Scientist: A lone histidine sits on a helix in this site on ribonuclease VapC from Bacteroidota, among charged residues, amides and a patch of hydrophobic strand. What does such a surface want from a 77-residue minibinder?

The target sequence is: MAAEKIICDTDVIIDYFDTRKSRHEETRIILEQKIGFQHILISSITKMELISGANNKADLHKISKDINRFGVLLINPEINLRAIDLVQSYRLSHGLAIADAMIAATAIQTELKLFTYNIKDFKFISKLSLYKPE

The starting binder is: SRKLIVDHVPKYPGLEEEIKEIMEYLIEEYERYMRETGLDDDDVLLIIIKMAAKKRQEFAEKNGGKELFLVLRLEDQ

Backbone model:
């Protein structure tokens, strides 16, 4: 059975690493047992959001080591153009945030599903497929 | 030090051999930089990510604008 690569949103990755989060154990099981660690991807936006949470250089080093265990999908011109189109299409109607537009554009251009706990922030984007872990 | 794993999002079945050559090149460059520079593996990974970006641009130029999505990560032993 071919294992599916899944893009994980920032909230999912935070819940995976922070044992104090109420969804930590559920998230750990999904990422480790249902998806498989080698198939977890993050966008460059998510990497930047996680790095920006560092409080000092030692913290930054630890965060970097943790997140480099995941594959990172970089922005290219086609992802950037898609994100602009998404903002034009959904900002006024749904308040689509720029960061979410970039994350969704990454998923759309790669034809991969996005795993997020903030379903309502993404569900209106017609070309985006959301991962349902069950 | 950790091992570099290189993968890709499969979109172009007819180009898999060309993509495999790119991935092998990146692994060889990672191993060479790790041997030769004394840098931490996260620092070498950044160098290899920049090389991968150049390879994606070259791939697109050669193959009619096709987007190659390379996936690079470090794996603990």
């Amino acid at each position: 059975m071919a294992a599916e690569k899944i893009i994980c949103d920032t909230d999912v990755i935070i819940d995976y690493f922070d044992t104090r989060k109420s969804r930590h154990e559920e998230t750990r099981i999904i990422l480790e047992q249902k998806i498989g660690f080698q198939h977890i991807l993050i966008s460059s936006i998510t990497k930047m959001e996680l790095i920006s949470g560092a409080n000092n250089k030692a913290d930054l080093h630890k965060i970097s080591k943790d997140i480099n265990r995941f594959g990172v999908l970089l922005i290219n011109p086609e992802i950037n153009l898609r994100a602009i189109d998404l903002v034009q299409s959904y900002r006024l109607s749904h308040g689509l945030a720029i960061a979410d537009a970039m994350i969704a554009a990454t998923a759309i251009q790669t034809e991969l599903k996005l795993f997020t706990y903030n379903i309502k922030d993404f569900k209106f984007i017609s070309k985006l497929s959301l991962y349902k872990p069950e | 030090s950790r091992k570099l794993i290189v993968d890709h999002v499969p979109k172009y079945p007819g180009l898999e051999e060309e993509i495999k050559e790119i991935m092998e090149y990146l692994i060889e460059e990672y191993e060479r930089y790790m041997r030769e520079t004394g840098l931490d593996d996260d620092d070498v990974l950044l160098i290899i990510i920049k090389m991968a970006a150049k390879k994606r641009q070259e791939f697109a130029e050669k193959n009619g604008g096709k987007e190659l999505f390379l996936v690079l990560r470090l794996e603990d032993q």

Colleague: All the structures and binding effects here are computed, and none is measured. Each trial is compared with the parent sequence, meaning the best design up to that point.

Scientist: What comes of D42V+F69Y, in the binder's second helix and a loop?

Colleague: The pair is favored by the calculation and enters the parent sequence. Binder Asp42 lies against target Lys65 and hydrogen-bonds to Asn68, whereas valine gives up that bond and rests on target His61, Ser64 and Lys65. Binder Tyr69 keeps phenylalanine's contacts with target Gln109 and Thr110, trades Leu73 for Asn76 and Ile79, and adds hydrogen bonds to Glu78 and Gln109. A hydroxyl plausibly suits that polar rim, but either mutation could account for the gain.

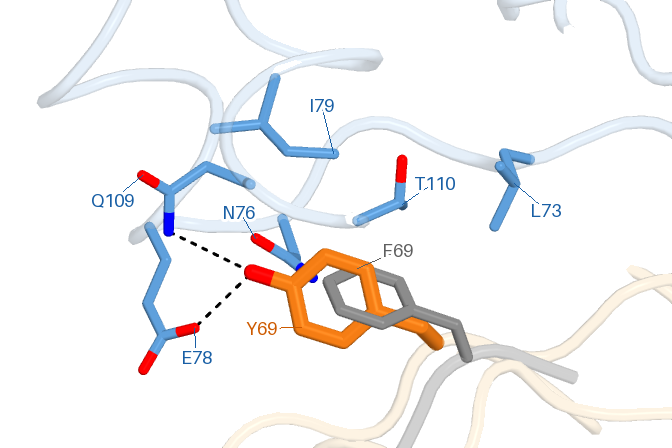
F69Y is shown near target Glu78, Gln109 and Thr110, with the old side chain gray, the new one orange and target residues blue. These views use one predicted model apiece and draw its polar contacts as dashes; a bond that most other predictions lack is treated as absent in the text.

Scientist: How about L45F, a turn along the same helix?

Colleague: The calculation favors it, so it is carried forward. Binder Leu45 touches target Asn68, and phenylalanine keeps that contact while reaching Val72. The larger ring probably covers more of the surface between the target's helix and strand.

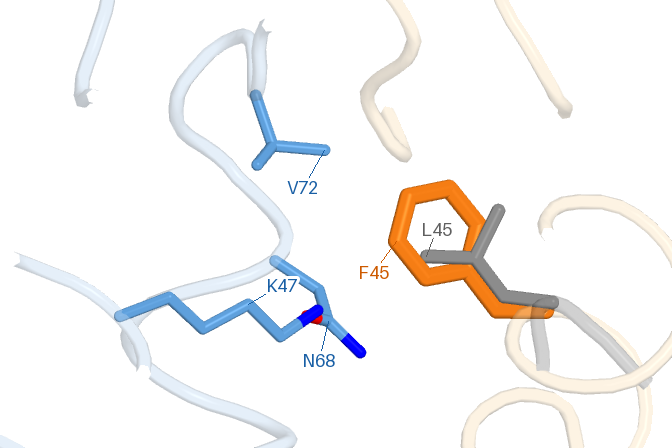
L45F appears with target Lys47, Asn68 and Val72.

Scientist: What happens with V42A+R56S, both in that helix?

Colleague: They are disfavored by the calculation and dropped. Binder Val42 sits against target His61, Ser64 and Lys65, but alanine only grazes His61, Lys65 and Asn68. Binder Arg56 leans on target Asn76, while serine has no lasting partner. Both side chains shrink, so either could be responsible.

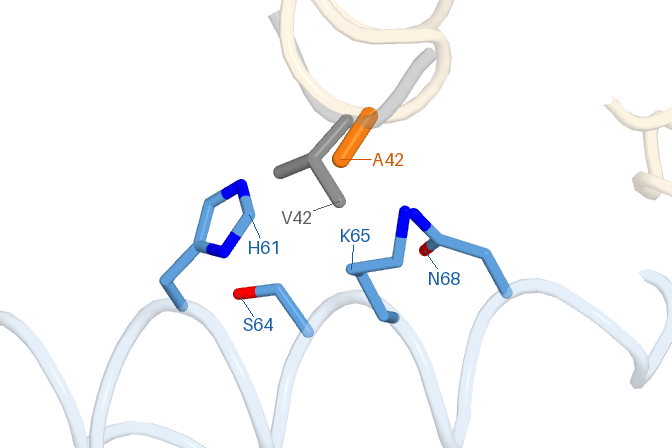
V42A is drawn beside target His61, Ser64, Lys65 and Asn68.

Scientist: And V42A by itself?

Colleague: That is disfavored too. Binder Ala42 again just brushes the target helix, and this time no second mutation shares the blame. Valine's extra methyl groups appear to fill useful space against target His61, Ser64 and Lys65.

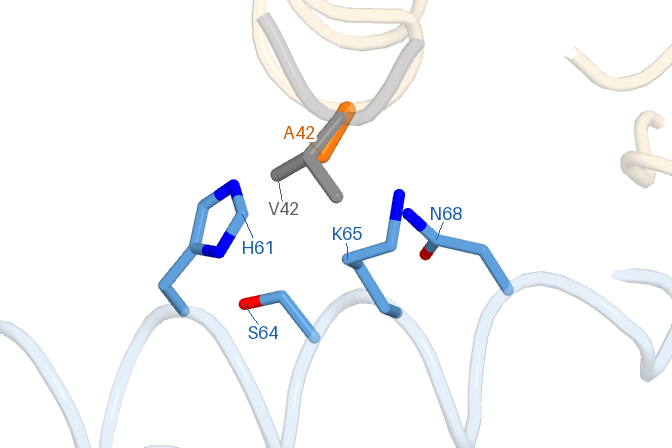
Target His61, Ser64, Lys65 and Asn68 accompany V42A.

Scientist: What does V42N+Y69F do?

Colleague: The calculation strongly disfavors it. Binder Asn42 touches target Ser64 and hydrogen-bonds to Asn68, but leaves His61 and Lys65. Binder Phe69 stays on target Ile79, Gln109 and Thr110 without tyrosine's bonds to Glu78 and Gln109. Binder Glu67 regains the bonds to target Asn76 and Gln109 that it has in the starting design, evidently without making up the difference.

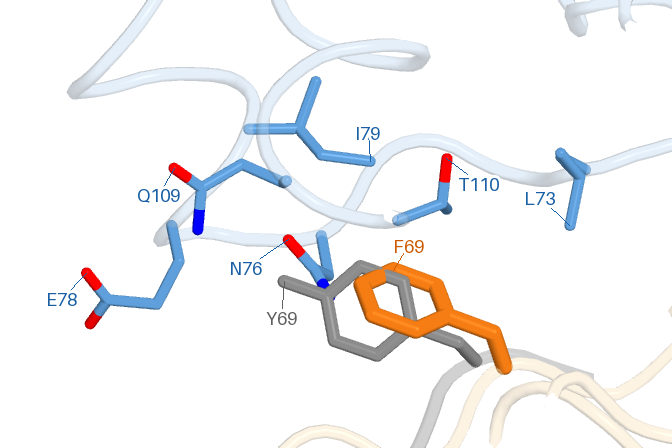
Y69F is shown among target Glu78, Ile79, Gln109 and Thr110.

Scientist: How does E67M+L68D fare, in the loop leading to binder Tyr69?

Colleague: It is disfavored by a wide margin. Binder Glu67 lies along target Asn76, Pro77 and Glu78, and the backbone of binder Leu68 hydrogen-bonds to that same Asn76. Neither replacement holds a stable contact. Since even a backbone bond disappears, the loop may be shifting, though the trial cannot say which mutation moves it.

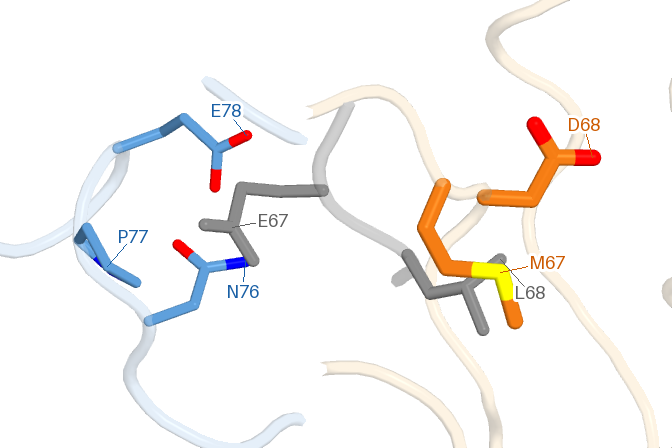
E67M+L68D appears beside target Asn76, Pro77 and Glu78.

Scientist: What about Y69F+R73Y, which also involves the binder's second strand?

Colleague: This combination is heavily disfavored by the calculation. Binder Phe69 again lacks the hydrogen bonds to target Glu78 and Gln109. Binder Tyr73 retains arginine's contacts with target Gln38, Phe70 and Gly71, and adds Arg69. Both trials containing Y69F fall a long way, which suggests that the hydroxyl matters, but neither isolates it.

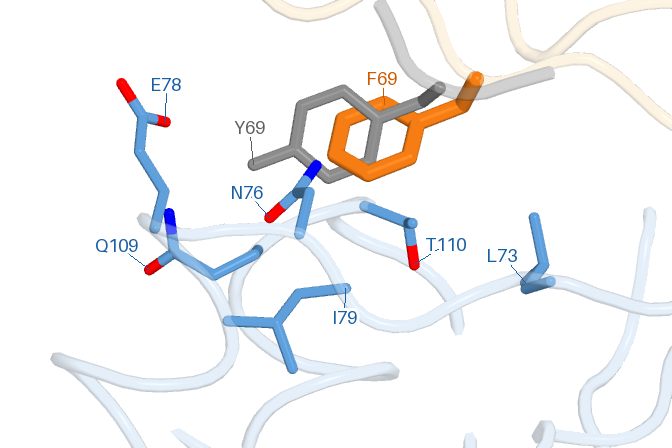
Y69F is pictured with target Leu73, Glu78, Ile79 and Gln109.

Scientist: And L68A+V71I, in that loop and strand?

Colleague: These are favored by the calculation and join D42V, F69Y and L45F in the parent sequence. Binder Val71 touches target Leu41 and Gly71, and isoleucine extends that reach to Lys5 and Leu73. Binder Ala68, meanwhile, loses leucine's backbone bond to target Asn76. Fuller packing on the hydrophobic strands is a reasonable explanation, although the two effects cannot be separated.

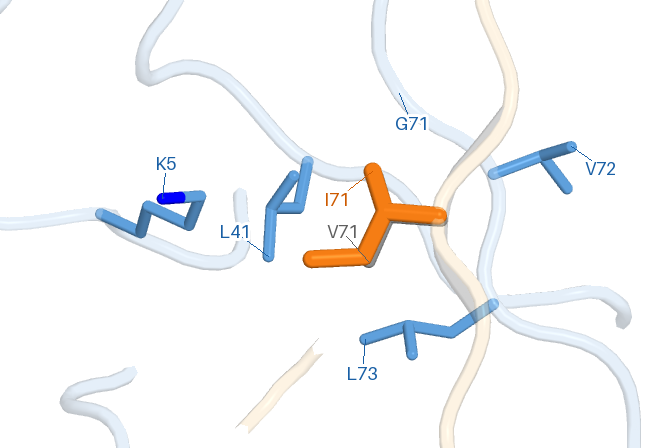
V71I is shown against target Lys5, Leu41, Gly71 and Leu73.

Scientist: Where does A60K, in the second helix, come out?

Colleague: The calculation disfavors it. Binder Ala60 has no regular target partner, and lysine only skims target Pro77. Nearby, binder Arg56 moves from target Asn76 to Leu74 and the backbone of Ile75. That rearrangement might be costly, but the contacts give no clear cause.

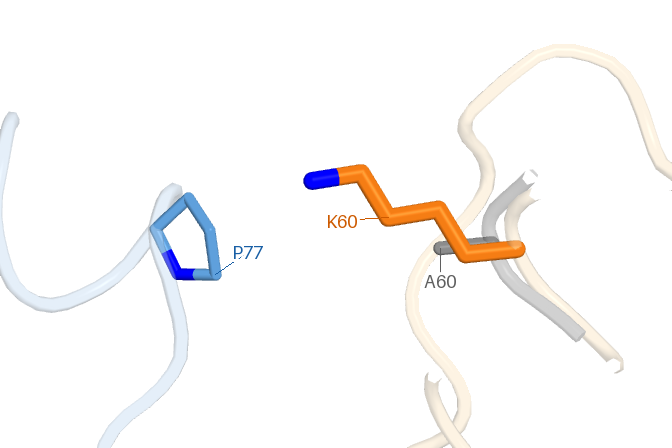
A60K is drawn with target Pro77.

Scientist: What is the result for D41A+I49N, along the same helix?

Colleague: It is strongly disfavored. Binder Asp41 forms a salt bridge with target Lys65, binder Ile49 rests on target Leu74, and both contacts vanish. Losing a charge pair could hurt, as could putting a polar amide opposite a leucine, and the share of each is unknown.

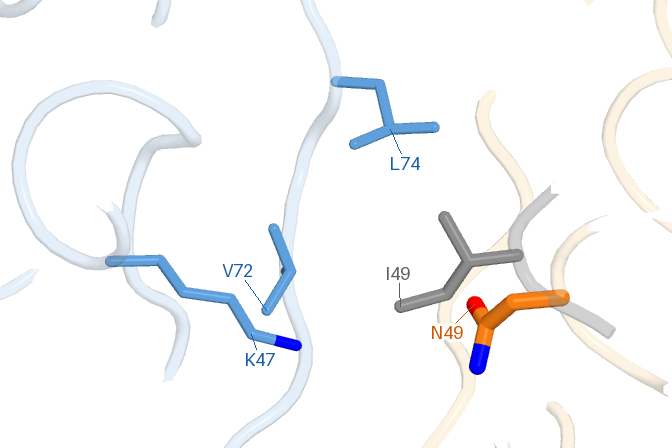
I49N appears with target Lys47, Val72 and Leu74.

Scientist: How does R56L+Y69Q compare with the parent sequence?

Colleague: It is disfavored by the calculation. Binder Leu56 loses arginine's contact with target Asn76. Binder Gln69 touches target Leu73 and Thr110 and hydrogen-bonds to Asn76 and the Leu74 backbone, but gives up Glu78, Ile79 and Gln109. A flexible amide may be an incomplete substitute for a ring that both packs and bonds, though binder position 56 may contribute too.

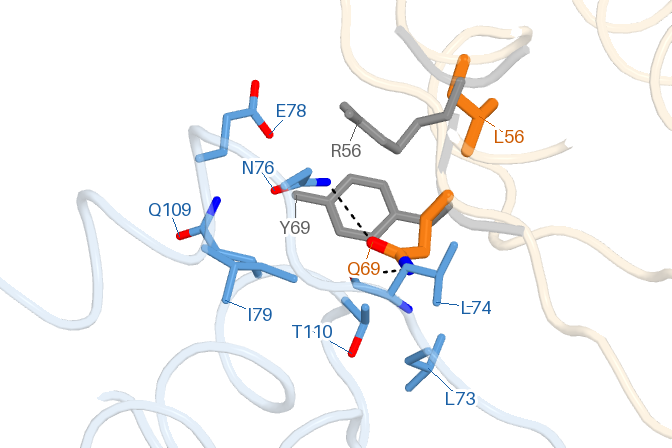
R56L+Y69Q is shown with target Leu74, Asn76, Glu78 and Gln109.

Scientist: And D43E, next to binder Val42?

Colleague: The calculation is essentially indifferent, and the parent sequence stays. Neither aspartate nor glutamate at this helical position keeps in touch with the target, so a longer side chain with the same charge presumably alters little.

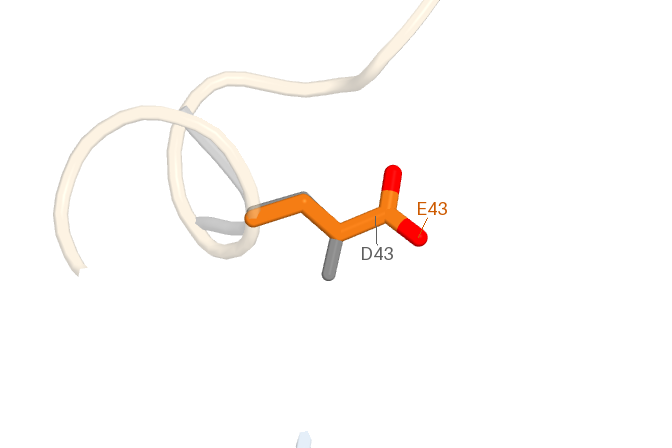
D43E is shown with no target residue near enough to draw.

Scientist: What follows from V42D+R73Y?

Colleague: That pair is sharply disfavored. Binder Asp42 exchanges valine's packing on target His61, Ser64 and Lys65 for a hydrogen bond to Asn68, and binder Asp40 loses its bond to target His61. Binder Tyr73 keeps target Gly71 but swaps Gln38 for Arg69 and Phe70. This fits a preference for valine at binder position 42, without clearing the tyrosine.

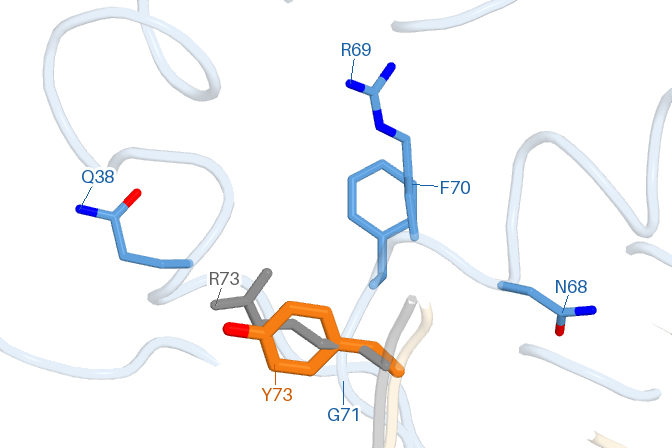
R73Y is drawn near target Gln38, Arg69, Phe70 and Gly71.

Scientist: What about D7W+Y69N, which brings in the binder's first strand?

Colleague: The calculation disfavors it heavily. Binder Trp7 lies against target Lys5 but cannot form aspartate's salt bridge to it. Binder Asn69 hydrogen-bonds to target Asn76, abandoning tyrosine's hold on Glu78, Ile79, Gln109 and Thr110. Asparagine is probably too short to span that patch, and the missing charge may add to the loss.

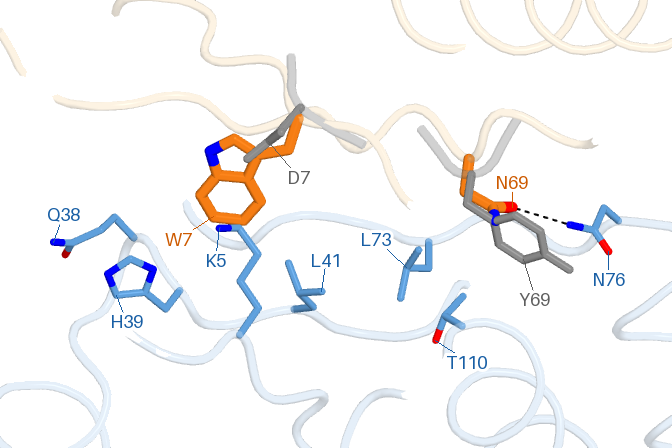
D7W+Y69N appears with target Lys5, Leu41, Asn76 and Thr110.

Scientist: How does E67N+R73Y turn out?

Colleague: It is disfavored by the calculation. Binder Asn67 touches target Asn76 and Glu78 just as glutamate does, while binder Tyr73 keeps target Gln38 and Gly71 and adds Arg69 and Phe70. The contacts do not explain the decline, and touching more residues is evidently no guarantee of a better prediction.

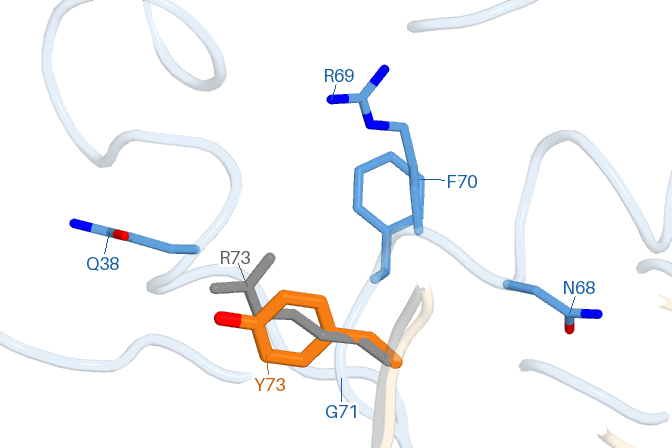
Target Gln38, Arg69, Phe70 and Gly71 are pictured around R73Y.

Scientist: And I49L, back in the second helix?

Colleague: It comes out about level, so the parent sequence keeps isoleucine. Binder Ile49 sits on target Leu74, whereas leucine makes glancing contact with Lys47, Val72 and Leu74. The position seems to tolerate another hydrophobic side chain of the same size.

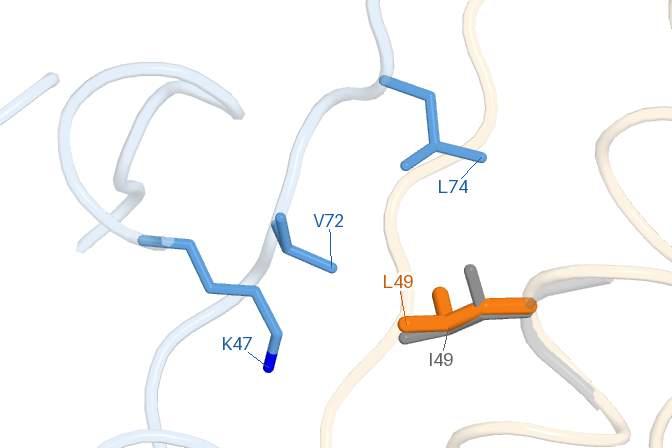
I49L is shown beside target Lys47, Val72 and Leu74.

Scientist: What does the calculation make of E67L+R73E?

Colleague: It strongly disfavors the pair. In the parent sequence, binder Glu67 meets target Asn76 and Glu78, and binder Arg73 meets target Gln38 and Gly71. The variant cannot be placed reliably on the target, so its contacts are unknown. One mutation removes a charge and the other reverses one, and either might unsettle the complex.

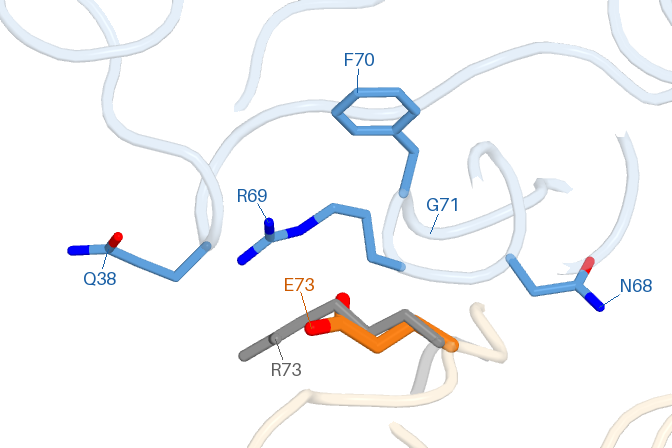
R73E is drawn with target Gln38, Arg69, Phe70 and Gly71.

Scientist: What about Y12T+R56I, in an early loop and the second helix?

Colleague: They are disfavored by the calculation. Binder Tyr12 hydrogen-bonds to target Glu78, which the shorter threonine apparently cannot reach. Binder Ile56 settles on target Leu74 in place of arginine's contact with Asn76. The new hydrophobic contact seems not to repay those losses.

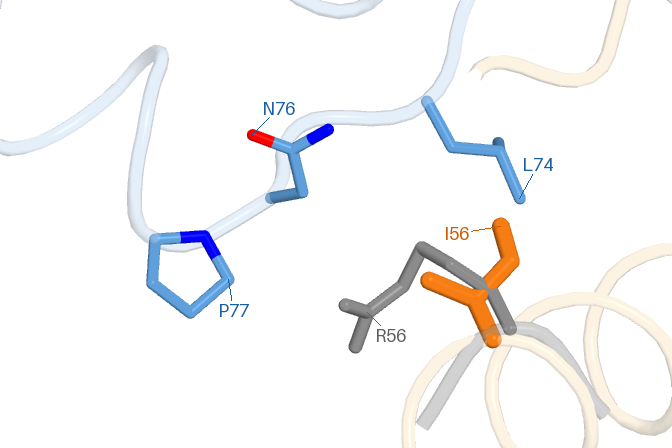
R56I appears near target Leu74, Asn76 and Pro77.

Scientist: Which design is best overall?

Colleague: The one carrying D42V+L45F+L68A+F69Y+V71I. The calculation strongly favors it over the start, and its interface is predicted with confidence.

Its sequence is: SRKLIVDHVPKYPGLEEEIKEIMEYLIEEYERYMRETGLDDVDVFLIIIKMAAKKRQEFAEKNGGKEAYLILRLEDQ

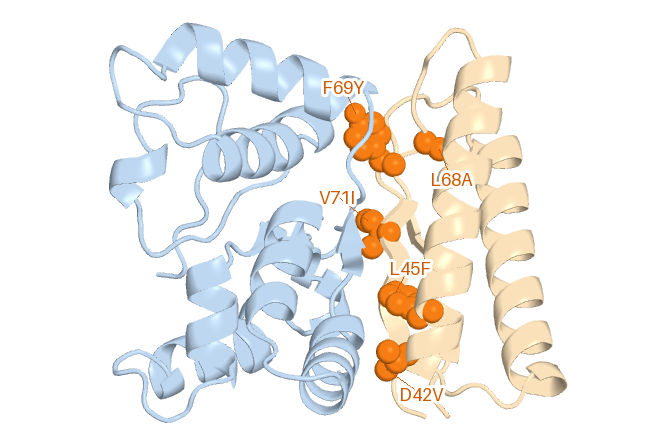
The whole final complex shows the target in pale blue and the binder in pale orange, with side chains that differ from the start as orange spheres.

Scientist: So what does this target want from a binder?

Colleague: The predictions favor hydrophobic packing edged with polar partners. On the binder's helix, that means valine at 42 against target His61, Ser64 and Lys65, and phenylalanine at 45 against target Asn68, each supported by a single mutation. Binder position 49 accepts isoleucine or leucine beside target Leu74. Paired mutations point to isoleucine at binder position 71, over target Leu41 and Leu73, and to tyrosine at binder position 69, where it packs and also bonds to target Glu78 and Gln109.

Around these, the favored model pairs binder Asp7 and Asp41 with target Lys5 and Lys65, and joins the backbone of binder Leu72 and Leu74 to that of target Val72 and Asn68. It also keeps binder Tyr12, Arg56, Glu67 and Arg73, whose replacements appear only in disfavored pairs. In the binder, the predictions argue against alanine at 42 and lysine at 60 and, less certainly, against polar residues at 42 or 49, giving up either salt bridge, or stripping Tyr69 of its ring or hydroxyl.